Mutations in a minibinder against a Zn-ribbon domain-containing OB-fold protein from Rhodospirillales

The binder covers a target surface that runs from an aromatic patch of helix and loops, across a largely hydrophobic face of β-strands, to a polar loop at the edge. The binder has 94 residues and meets this surface mainly through its first two helices. All structures and binding outcomes here are computed predictions, with no affinity measurement behind them.

Target sequence: MAEELPDPDSSPYWEGINIEELRYQHCNHCNISIFYPRSICPNCGKPDPIWQTSKGKGTIYACSVIHRAPPAYKEDTPYVVALVDLAEGFRMMSRIIDCDTNSVKVGQEVDVVYRKDNTGNRIPYFTLHNS

Starting binder sequence: GRSRRRAFFQLRENIEMFFEAMEESRKKNDEKNKELLQEMLAALAQIVLQFPLSPDFKEEVEELMKLIKGNKEEEAIEALKSLRKAVERWLERQ

This is the structural model for those sequences.
């Protein structure tokens, strides 16, 4: 009689983005941060990790300068794709924007910013901290 | 609903970022780019595990996860291309 696996509810994340908050989950049992929404902690299996709001500060873990955009997108080339480690202990994939792409390096501090796409939806990106 | 559609947009964007980085890695033969691609593929694996996809994607997701777990990078890339197509079709219907 098992039907389907429960879906994690990601609505709090998107509600956060709509008000320029970068939300993540925290497990009070094992004290880890969880970025991609889950109904149970991936480390200890306890249910209902608690939603938190990140301060939006991180460091570049890895990055690449992209010199060719796919044809389906508005071209802002070159641009930087990055994995960013947030101070709260989670990692996310994003872009580093509003920067000289030749100056972007692993280990640099970044802050979250929000830009609307052509449908009006906010997208979290990052900028270099001291710019 | 709307949260699901936004999650599929985000998944598509992350898949595109992976392929854009892979294109750059192909031109540079750079060891740092190999590490980036591996970490991006691992991040994609976490995304697909955490965001339930429609039943129409179940086989693509299961195959991709098996290939990533088995360190079959080139086969995982082909499975990721298939997942990308399925995500794009889903978004077009919405």
């Amino acid at each position: 009689m098992a039907e389907e696996l429960p879906d994690p509810d990601s609505s709090p994340y998107w509600e956060g983005i709509n008000i320029e908050e970068l939300r993540y989950q925290h497990c009070n049992h094992c004290n880890i941060s969880i970025f991609y929404p889950r109904s149970i902690c991936p480390n200890c299996g306890k249910p209902d990790p608690i939603w938190q709001t990140s301060k939006g500060k991180g460091t570049i873990y890895a990055c690449s300068v992209i010199h060719r955009a796919p044809p389906a997108y508005k071209e802002d080339t070159p641009y930087v794709v990055a994995l960013v480690d947030l101070a709260e202990g989670f990692r996310m994939m994003s872009r580093i924007i509003d920067c000289d792409t030749n100056s972007v390096k692993v280990g640099q501090e970044v802050d979250v910013v929000y830009r609307k796409d052509n449908t009006g939806n906010r997208i979290p990106y990052f900028t270099l901290h001291n710019s | 609903g709307r949260s699901r559609r936004r999650a599929f947009f985000q998944l598509r964007e992350n898949i595109e970022m992976f392929f854009e980085a892979m294109e750059e890695s192909r031109k540079k033969n750079d060891e740092k780019n190999k590490e980036l691609l591996q970490e991006m593929l691992a991040a994609l694996a976490q995304i697909v595990l955490q965001f339930p996809l429609s039943p129409d994607f179940k086989e693509e997701v299961e195959e991709l996860m098996k290939l990533i777990k088995g360190n079959k990078e080139e086969e995982a890339i082909e499975a990721l291309k298939s997942l990308r197509k399925a995500v794009e079709r889903w978004l077009e219907r919405q």

On the target, the aromatic patch includes Trp14 and Tyr36, the strand face Val81, Leu83 and Met93, and the edge loop His67 and Arg68. Mutations are always in the binder. Each mutant is made from, and compared with, the reference: the best design so far, initially the starting binder.

1. Met17→Gln with Leu36→Ile has a strongly negative predicted effect. In the reference, binder Met17 lies against target Val81, Met93 and Ser94, while binder Leu36 covers target Ala62, Cys63, Ser64 and Leu83. The mutant cannot be placed reliably on the target. A polar amide may suit the hydrophobic face poorly, and β-branched isoleucine may fit differently from leucine, but their effects cannot be separated.

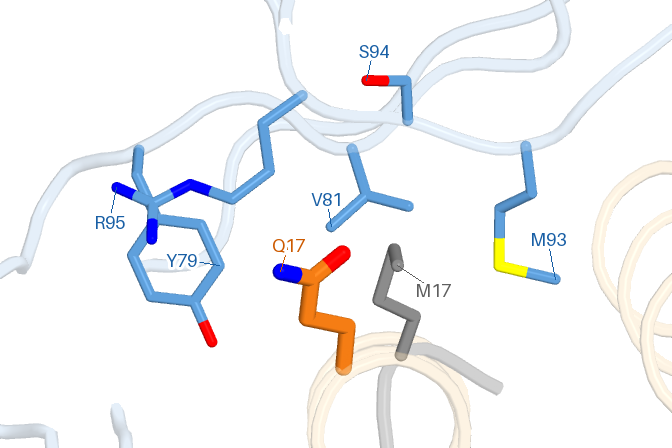
Met17→Gln near target Val81, Met93 and Ser94, with the old side chain gray, the new one orange and target residues blue. These views use one predicted model apiece and draw its polar contacts as dashes; the text goes by what most predictions agree on, which may be fewer bonds.

2. For Ala43→Tyr with Leu44→Gly, the predicted effect is also strongly negative. Both original residues only graze target Met93, and the alanine also skims target Tyr36. The new tyrosine reaches target Leu83 and Arg91, hydrogen-bonding to the latter's backbone, while the glycine has no lasting contact. Glycine may weaken helix 2 enough to outweigh these gains, or the ring may be too bulky.

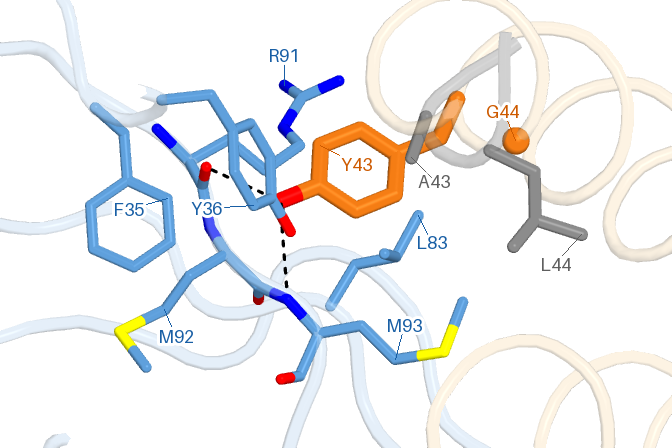
Ala43→Tyr and Leu44→Gly beside target Tyr36, Leu83, Arg91 and Met93.

3. Ala21→Ser and Glu24→Arg together give a large negative predicted effect. Binder Ala21 sits lightly against target Ile66 and Val81. Binder Glu24 rests along target Val65, Ile66 and His67 and hydrogen-bonds to the histidine's backbone and side chain. No dependable binding mode emerges for the mutant. Arginine cannot accept hydrogen bonds as a carboxylate does and would bring positive charge near target Arg68, although the serine may also contribute.

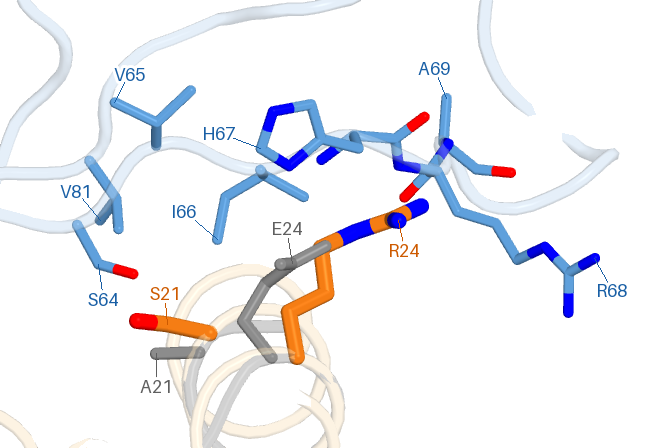
Glu24→Arg and Ala21→Ser, overlaid on the reference pose, near target Ile66, His67, Arg68 and Val81.

4. With Ser3→Met and Ile47→Gly, the predicted effect is neutral. Binder position 3 trades a hydrogen bond to target Ser11 for contact with target Trp14, and glycine retains little of the isoleucine's contact with target Tyr36. Binder Arg6 also gains contact with target Asn121. The changes may be minor or may cancel, and the reference stands.

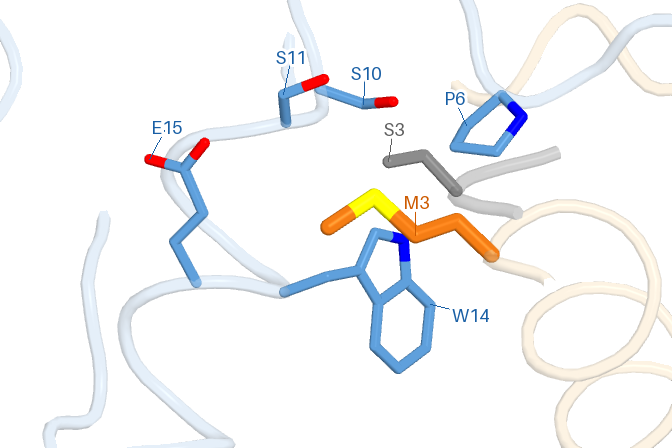
Ser3→Met beside target Ser11 and Trp14.

5. The predicted effect of Arg12→Asp with Gln46→Arg is strongly negative. Binder Arg12 makes no regular contact with the target, whereas binder Gln46 hydrogen-bonds to target Arg38. The mutant's position on the target is uncertain. Repulsion between the new arginine and target Arg38 is a plausible cause, though aspartate, a poor helix former, could also unsettle helix 1.

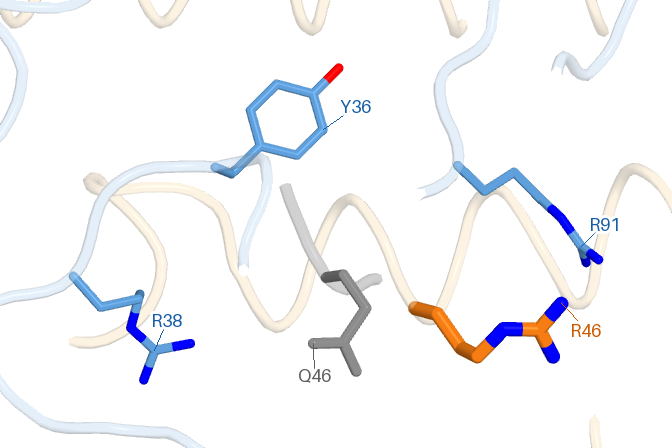
Gln46→Arg near target Tyr36, Arg38 and Arg91.

6. Phe9→Glu with Glu73→Leu has a positive predicted effect, and this mutant becomes the reference. Neither binder position, in helix 1 and helix 4 respectively, touches the target consistently before or after mutation. The contacts therefore do not explain the gain, which might arise within the binder's own fold.

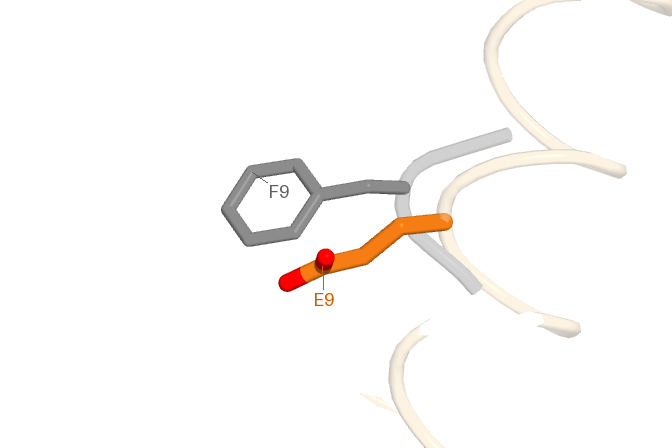
Phe9→Glu, with no target residue close enough to be drawn.

7. For Ser3→Asp with Arg6→Gln, the predicted effect is negative. The aspartate loses the serine's hydrogen bond to target Ser11 and only brushes target Trp14. The glutamine stays against that tryptophan but lacks the arginine's contact with target Asn121. Since mutant 4 tolerates losing the same hydrogen bond, the shorter reach at binder position 6 or the new charge at position 3 is the likelier cause.

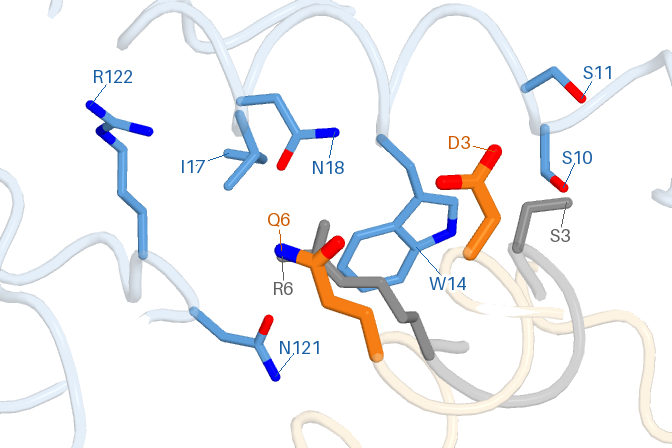
Ser3→Asp and Arg6→Gln near target Ser11, Trp14, Asn18 and Asn121.

8. Ser3→Asn, Met17→Trp and Glu20→Asp combine for a positive predicted effect, and all are carried into the new reference. The tryptophan keeps the methionine's contacts with target Val81, Met93, Ser94 and Arg95 and extends to target Tyr79 and Tyr125. The asparagine leaves target Ser11 for Trp14. The aspartate retains contact with target Ile66 and the hydrogen bond to Tyr79, but not the salt bridge to Arg95. Elsewhere, binder Met40 gains target Val81, while binder Glu13 and Glu23 lose salt bridges to target Arg95 and Arg68, respectively. Broader coverage by the indole ring could explain the gain, but no mutation is isolated.

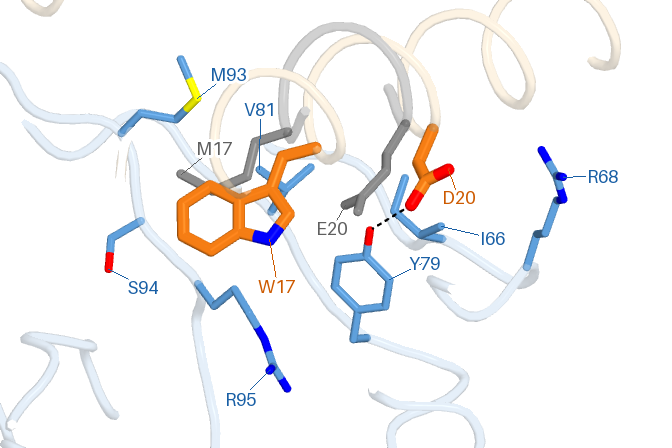
Met17→Trp and Glu20→Asp among target Ile66, Tyr79, Val81, Met93 and Arg95.

9. A negative predicted effect follows Glu13→Met, Trp17→Met and Met40→Ala. Binder position 13, previously without a stable partner, now touches target Ile123. However, position 17 gives up target Tyr79 and Tyr125, and the alanine loses target Val81 and scarcely reaches Leu83 and Met93. Hydrogen bonds from binder Arg6 to the target Arg122 backbone and from binder Glu24 to target His67 also disappear. Thinner coverage of the strand face probably outweighs the new contacts.

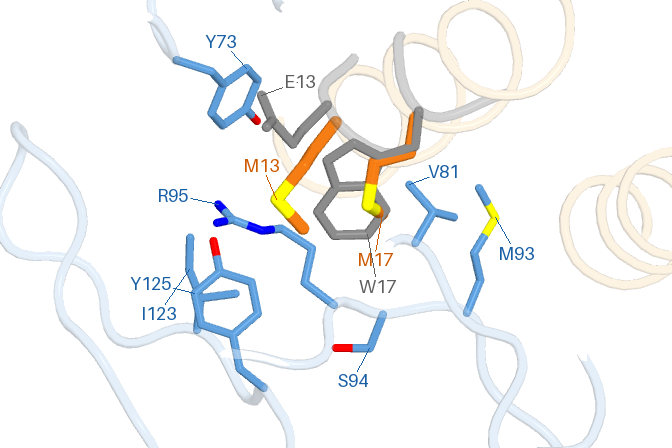
Trp17→Met and Glu13→Met near target Val81, Met93, Ile123 and Tyr125.

10. Glu39→Asp with Phe51→Leu is neutral in its predicted effect and is not retained. The shorter acid still touches target Tyr61 but loses the salt bridge to target Arg91, suggesting that this ion pair contributes little. Binder position 51 has no persistent target contact with either side chain. Binder Asn3 gains a hydrogen bond to target Ser11.

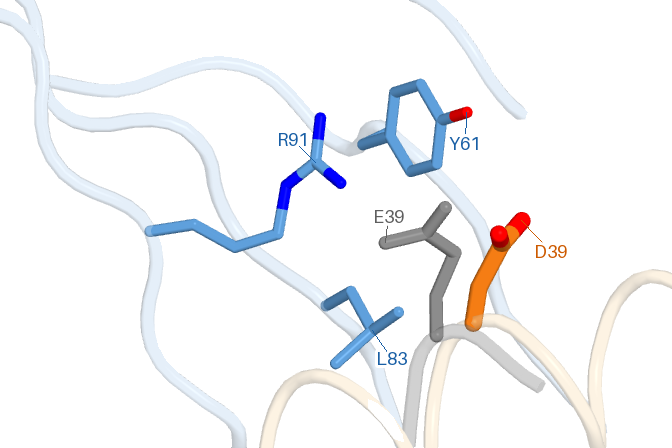
Glu39→Asp beside target Tyr61, Leu83 and Arg91.

11. When Glu13→Tyr is paired with Glu24→Tyr, the predicted effect is negative. Binder Tyr13 gains contact with target Tyr73 and Ile123 and a hydrogen bond to target Asp117. Binder Tyr24 still touches target His67, but loses the glutamate's hydrogen bonds there and its contact with target Val65 and Ile66. Small gains elsewhere do not compensate. As in mutant 3, the result is consistent with the edge loop preferring a carboxylate.

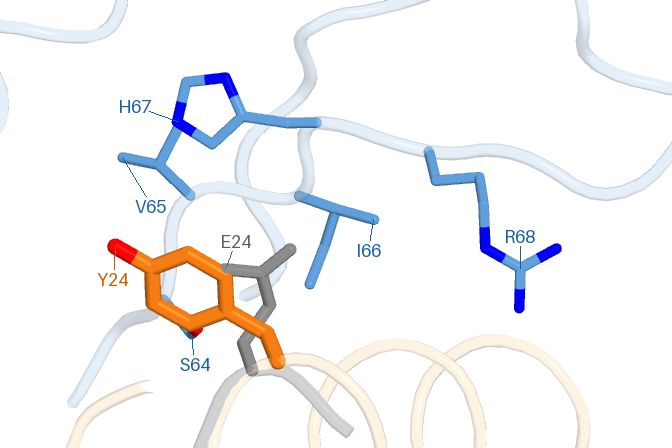
Glu24→Tyr beside target Val65, Ile66, His67 and Arg68.

12. Arg6→Tyr with Ala21→Glu has a large negative predicted effect. In the reference, binder Arg6 lies against target Trp14 and Asn121 and hydrogen-bonds to target Asn18 and the Arg122 backbone. Binder Ala21 just reaches target Ser64, Ile66 and Val81. The mutant has no trustworthy pose. Tyrosine cannot reproduce the arginine's hydrogen bonding, and glutamate would push a charge into a mostly nonpolar spot, so either could be responsible.

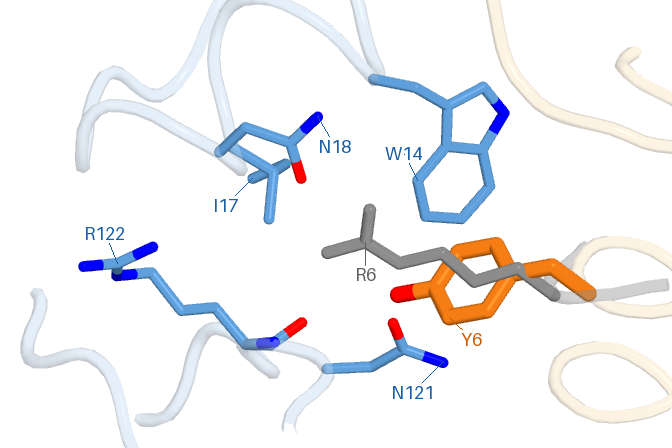
Arg6→Tyr, overlaid on the reference pose, near target Trp14, Asn18, Asn121 and Arg122.

13. The predicted effect is negative for Arg4→Ile, Trp17→Leu and Ala21→Tyr together. Binder position 4 holds no regular target contact in either design. The leucine falls short of target Tyr79 and Tyr125, while the new tyrosine presses against target Cys63, Ser64 and Val81. Binder Glu24 loses a hydrogen bond to target His67, and binder Met40 loses target Val81. Added bulk at position 21 may disturb its neighbors without making up for the missing tryptophan.

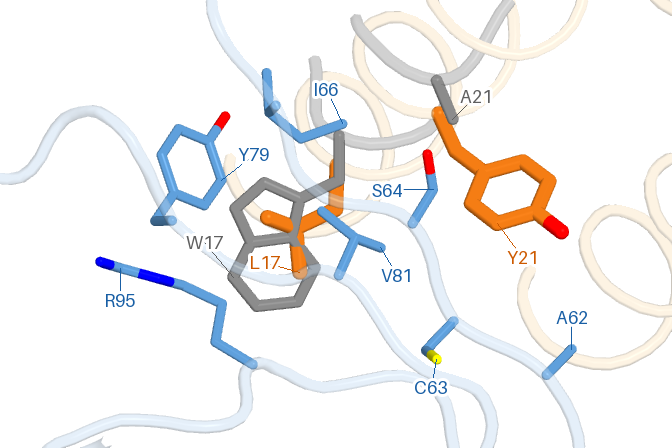
Trp17→Leu and Ala21→Tyr near target Cys63, Ser64, Tyr79 and Val81.

14. Ala7→Lys, Gln10→Phe and Glu39→Leu have a neutral predicted effect overall, leaving the reference unchanged. The lysine forms a salt bridge with target Asp7 and meets target Trp14 more fully than alanine does. The phenylalanine keeps the glutamine's contact with Trp14 and adds target Tyr36. The leucine stays against target Tyr61 but cannot pair with target Arg91, so that salt bridge again appears dispensable.

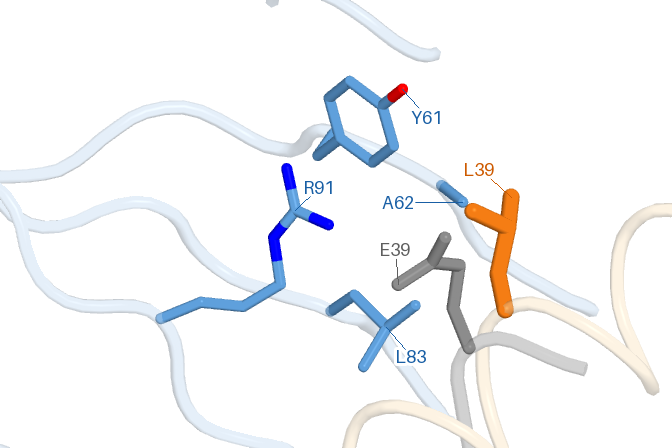
Glu39→Leu beside target Tyr61, Leu83 and Arg91.

15. With Leu36→Met and Gln50→Gly, the predicted effect is positive, and the mutant becomes the reference. The methionine adds target Cys63 to the leucine's contacts with Ala62 and Ser64. The glycine only skims target Tyr36 and Pro37, where the glutamine rested. Binder Phe51 now reaches target Ser10 and Tyr13, and binder Gln10 hydrogen-bonds to target Tyr36, although binder Met40 loses target Val81. Glycine may let the loop after helix 2 settle into the aromatic patch, but the methionine could equally contribute.

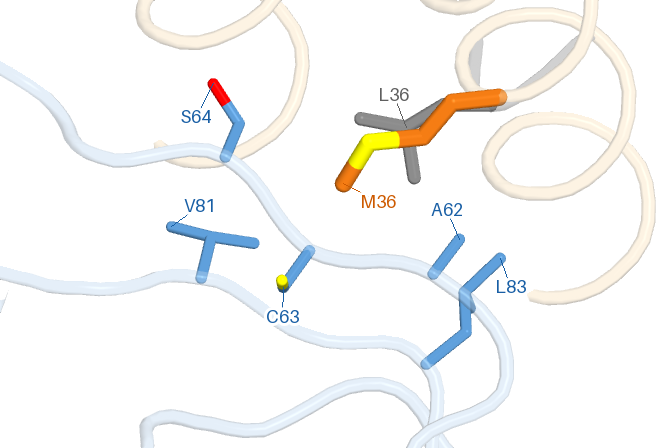
Leu36→Met near target Ala62, Cys63 and Ser64.

16. For Gln10→Glu with Pro52→Arg, the predicted effect is neutral, and neither mutation is kept. The glutamate preserves the hydrogen bond to target Tyr36 and leans on that ring instead of target Trp14. The arginine touches target Asp7, as the proline does, without forming a salt bridge. These similar contacts fit the unchanged outcome.

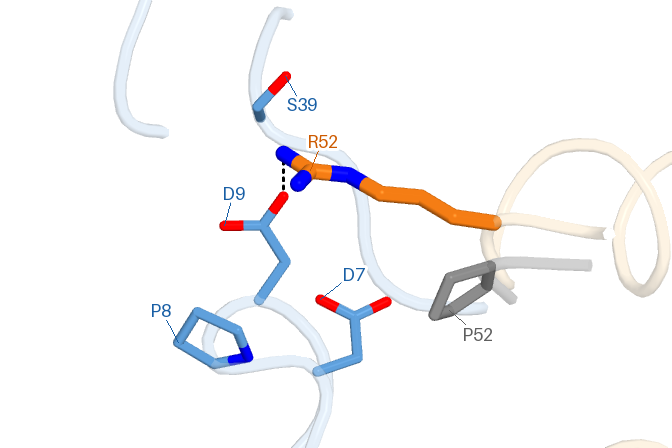
Pro52→Arg near target Asp7, Pro8 and Asp9.

17. Trp17→Asp with Phe51→Arg produces a strongly negative predicted effect. The binder adopts a different pose, in which the aspartate keeps none of the tryptophan's contacts on the strand face. Binder Phe51 now lies among target Ser10, Tyr13, Trp14, Tyr36 and Pro37 in the reference, and the arginine retains only Trp14. Replacing both aromatic side chains with charged ones probably removes hydrophobic anchoring from both patches.

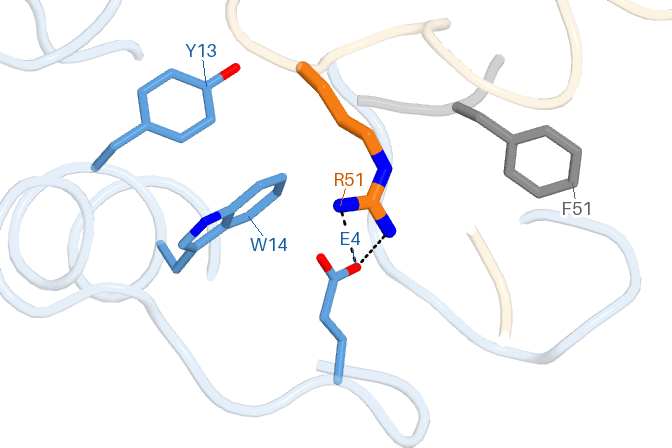
Phe51→Arg near target Glu4, Tyr13 and Trp14, with the reference binder overlaid on the new pose.

18. The predicted effect of Ala43→Ile with Ile47→Ala is neutral, so the reference stands. The new isoleucine turns glancing contact with target Leu83 and Met93 into firm packing and adds target Tyr36 and Arg91, while the alanine still touches Tyr36. Binder Met36 gains target Val81 and Leu83, binder Glu39 shifts from target Tyr61 to Leu83, and binder Gln10 loses its hydrogen bond to Tyr36. Position 43 seems to tolerate moderate bulk, with no net benefit in this pairing.

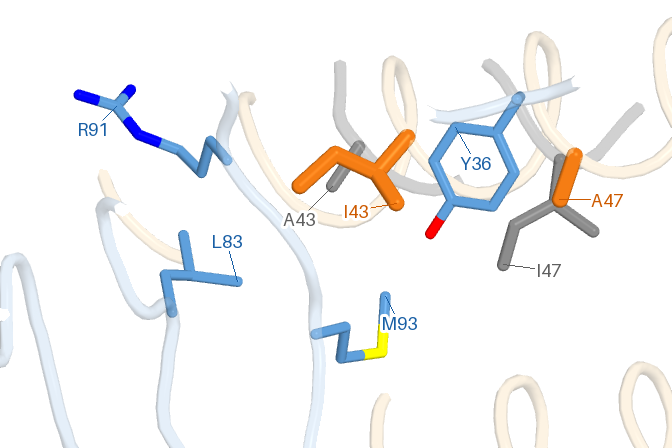
Ala43→Ile and Ile47→Ala beside target Tyr36, Leu83, Arg91 and Met93.

The best design overall is mutant 15, which carries Ser3→Asn, Phe9→Glu, Met17→Trp, Glu20→Asp, Leu36→Met, Gln50→Gly and Glu73→Leu. Its interface is modelled with confidence, and its predicted binding is far better than that of the starting binder.

Final binder sequence: GRNRRRAFEQLRENIEWFFDAMEESRKKNDEKNKEMLQEMLAALAQIVLGFPLSPDFKEEVEELMKLIKGNKLEEAIEALKSLRKAVERWLERQ

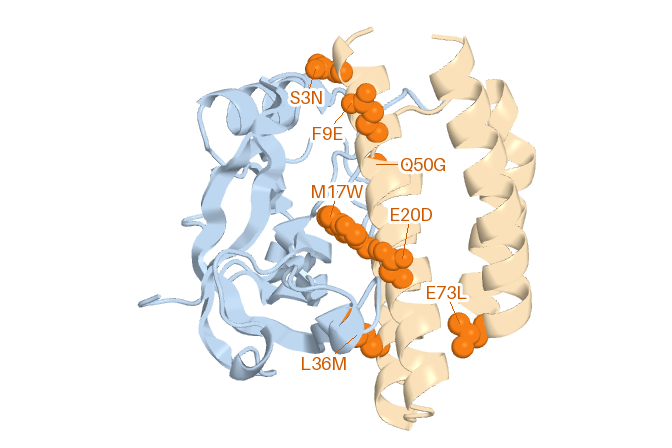
The final complex, with the target pale blue, the binder pale orange and side chains that differ from the start as orange spheres.

Because the mutations come in groups, preferences at single positions remain inferences. On the strand face, the predictions favor tryptophan at binder position 17, spanning target Tyr79, Val81, Met93 and Tyr125, supported by methionines at binder positions 36 and 40, leucine at 44 and a small alanine at 21. At the aromatic patch, they favor binder Phe51 preceded by glycine. The favored polar anchors are binder Arg6, against target Trp14, Asn18 and Arg122, and binder Glu24, at target His67, with binder Asp20 bonding to target Tyr79 and Arg68. Binder positions 10, 39, 47 and 52 appear more permissive. The predictions argue against smaller or polar residues at binder position 17, polar or bulky ones at 21, glycine at 44, the loss of Arg6 or Glu24, and new positive charge facing target Arg38 or Arg68.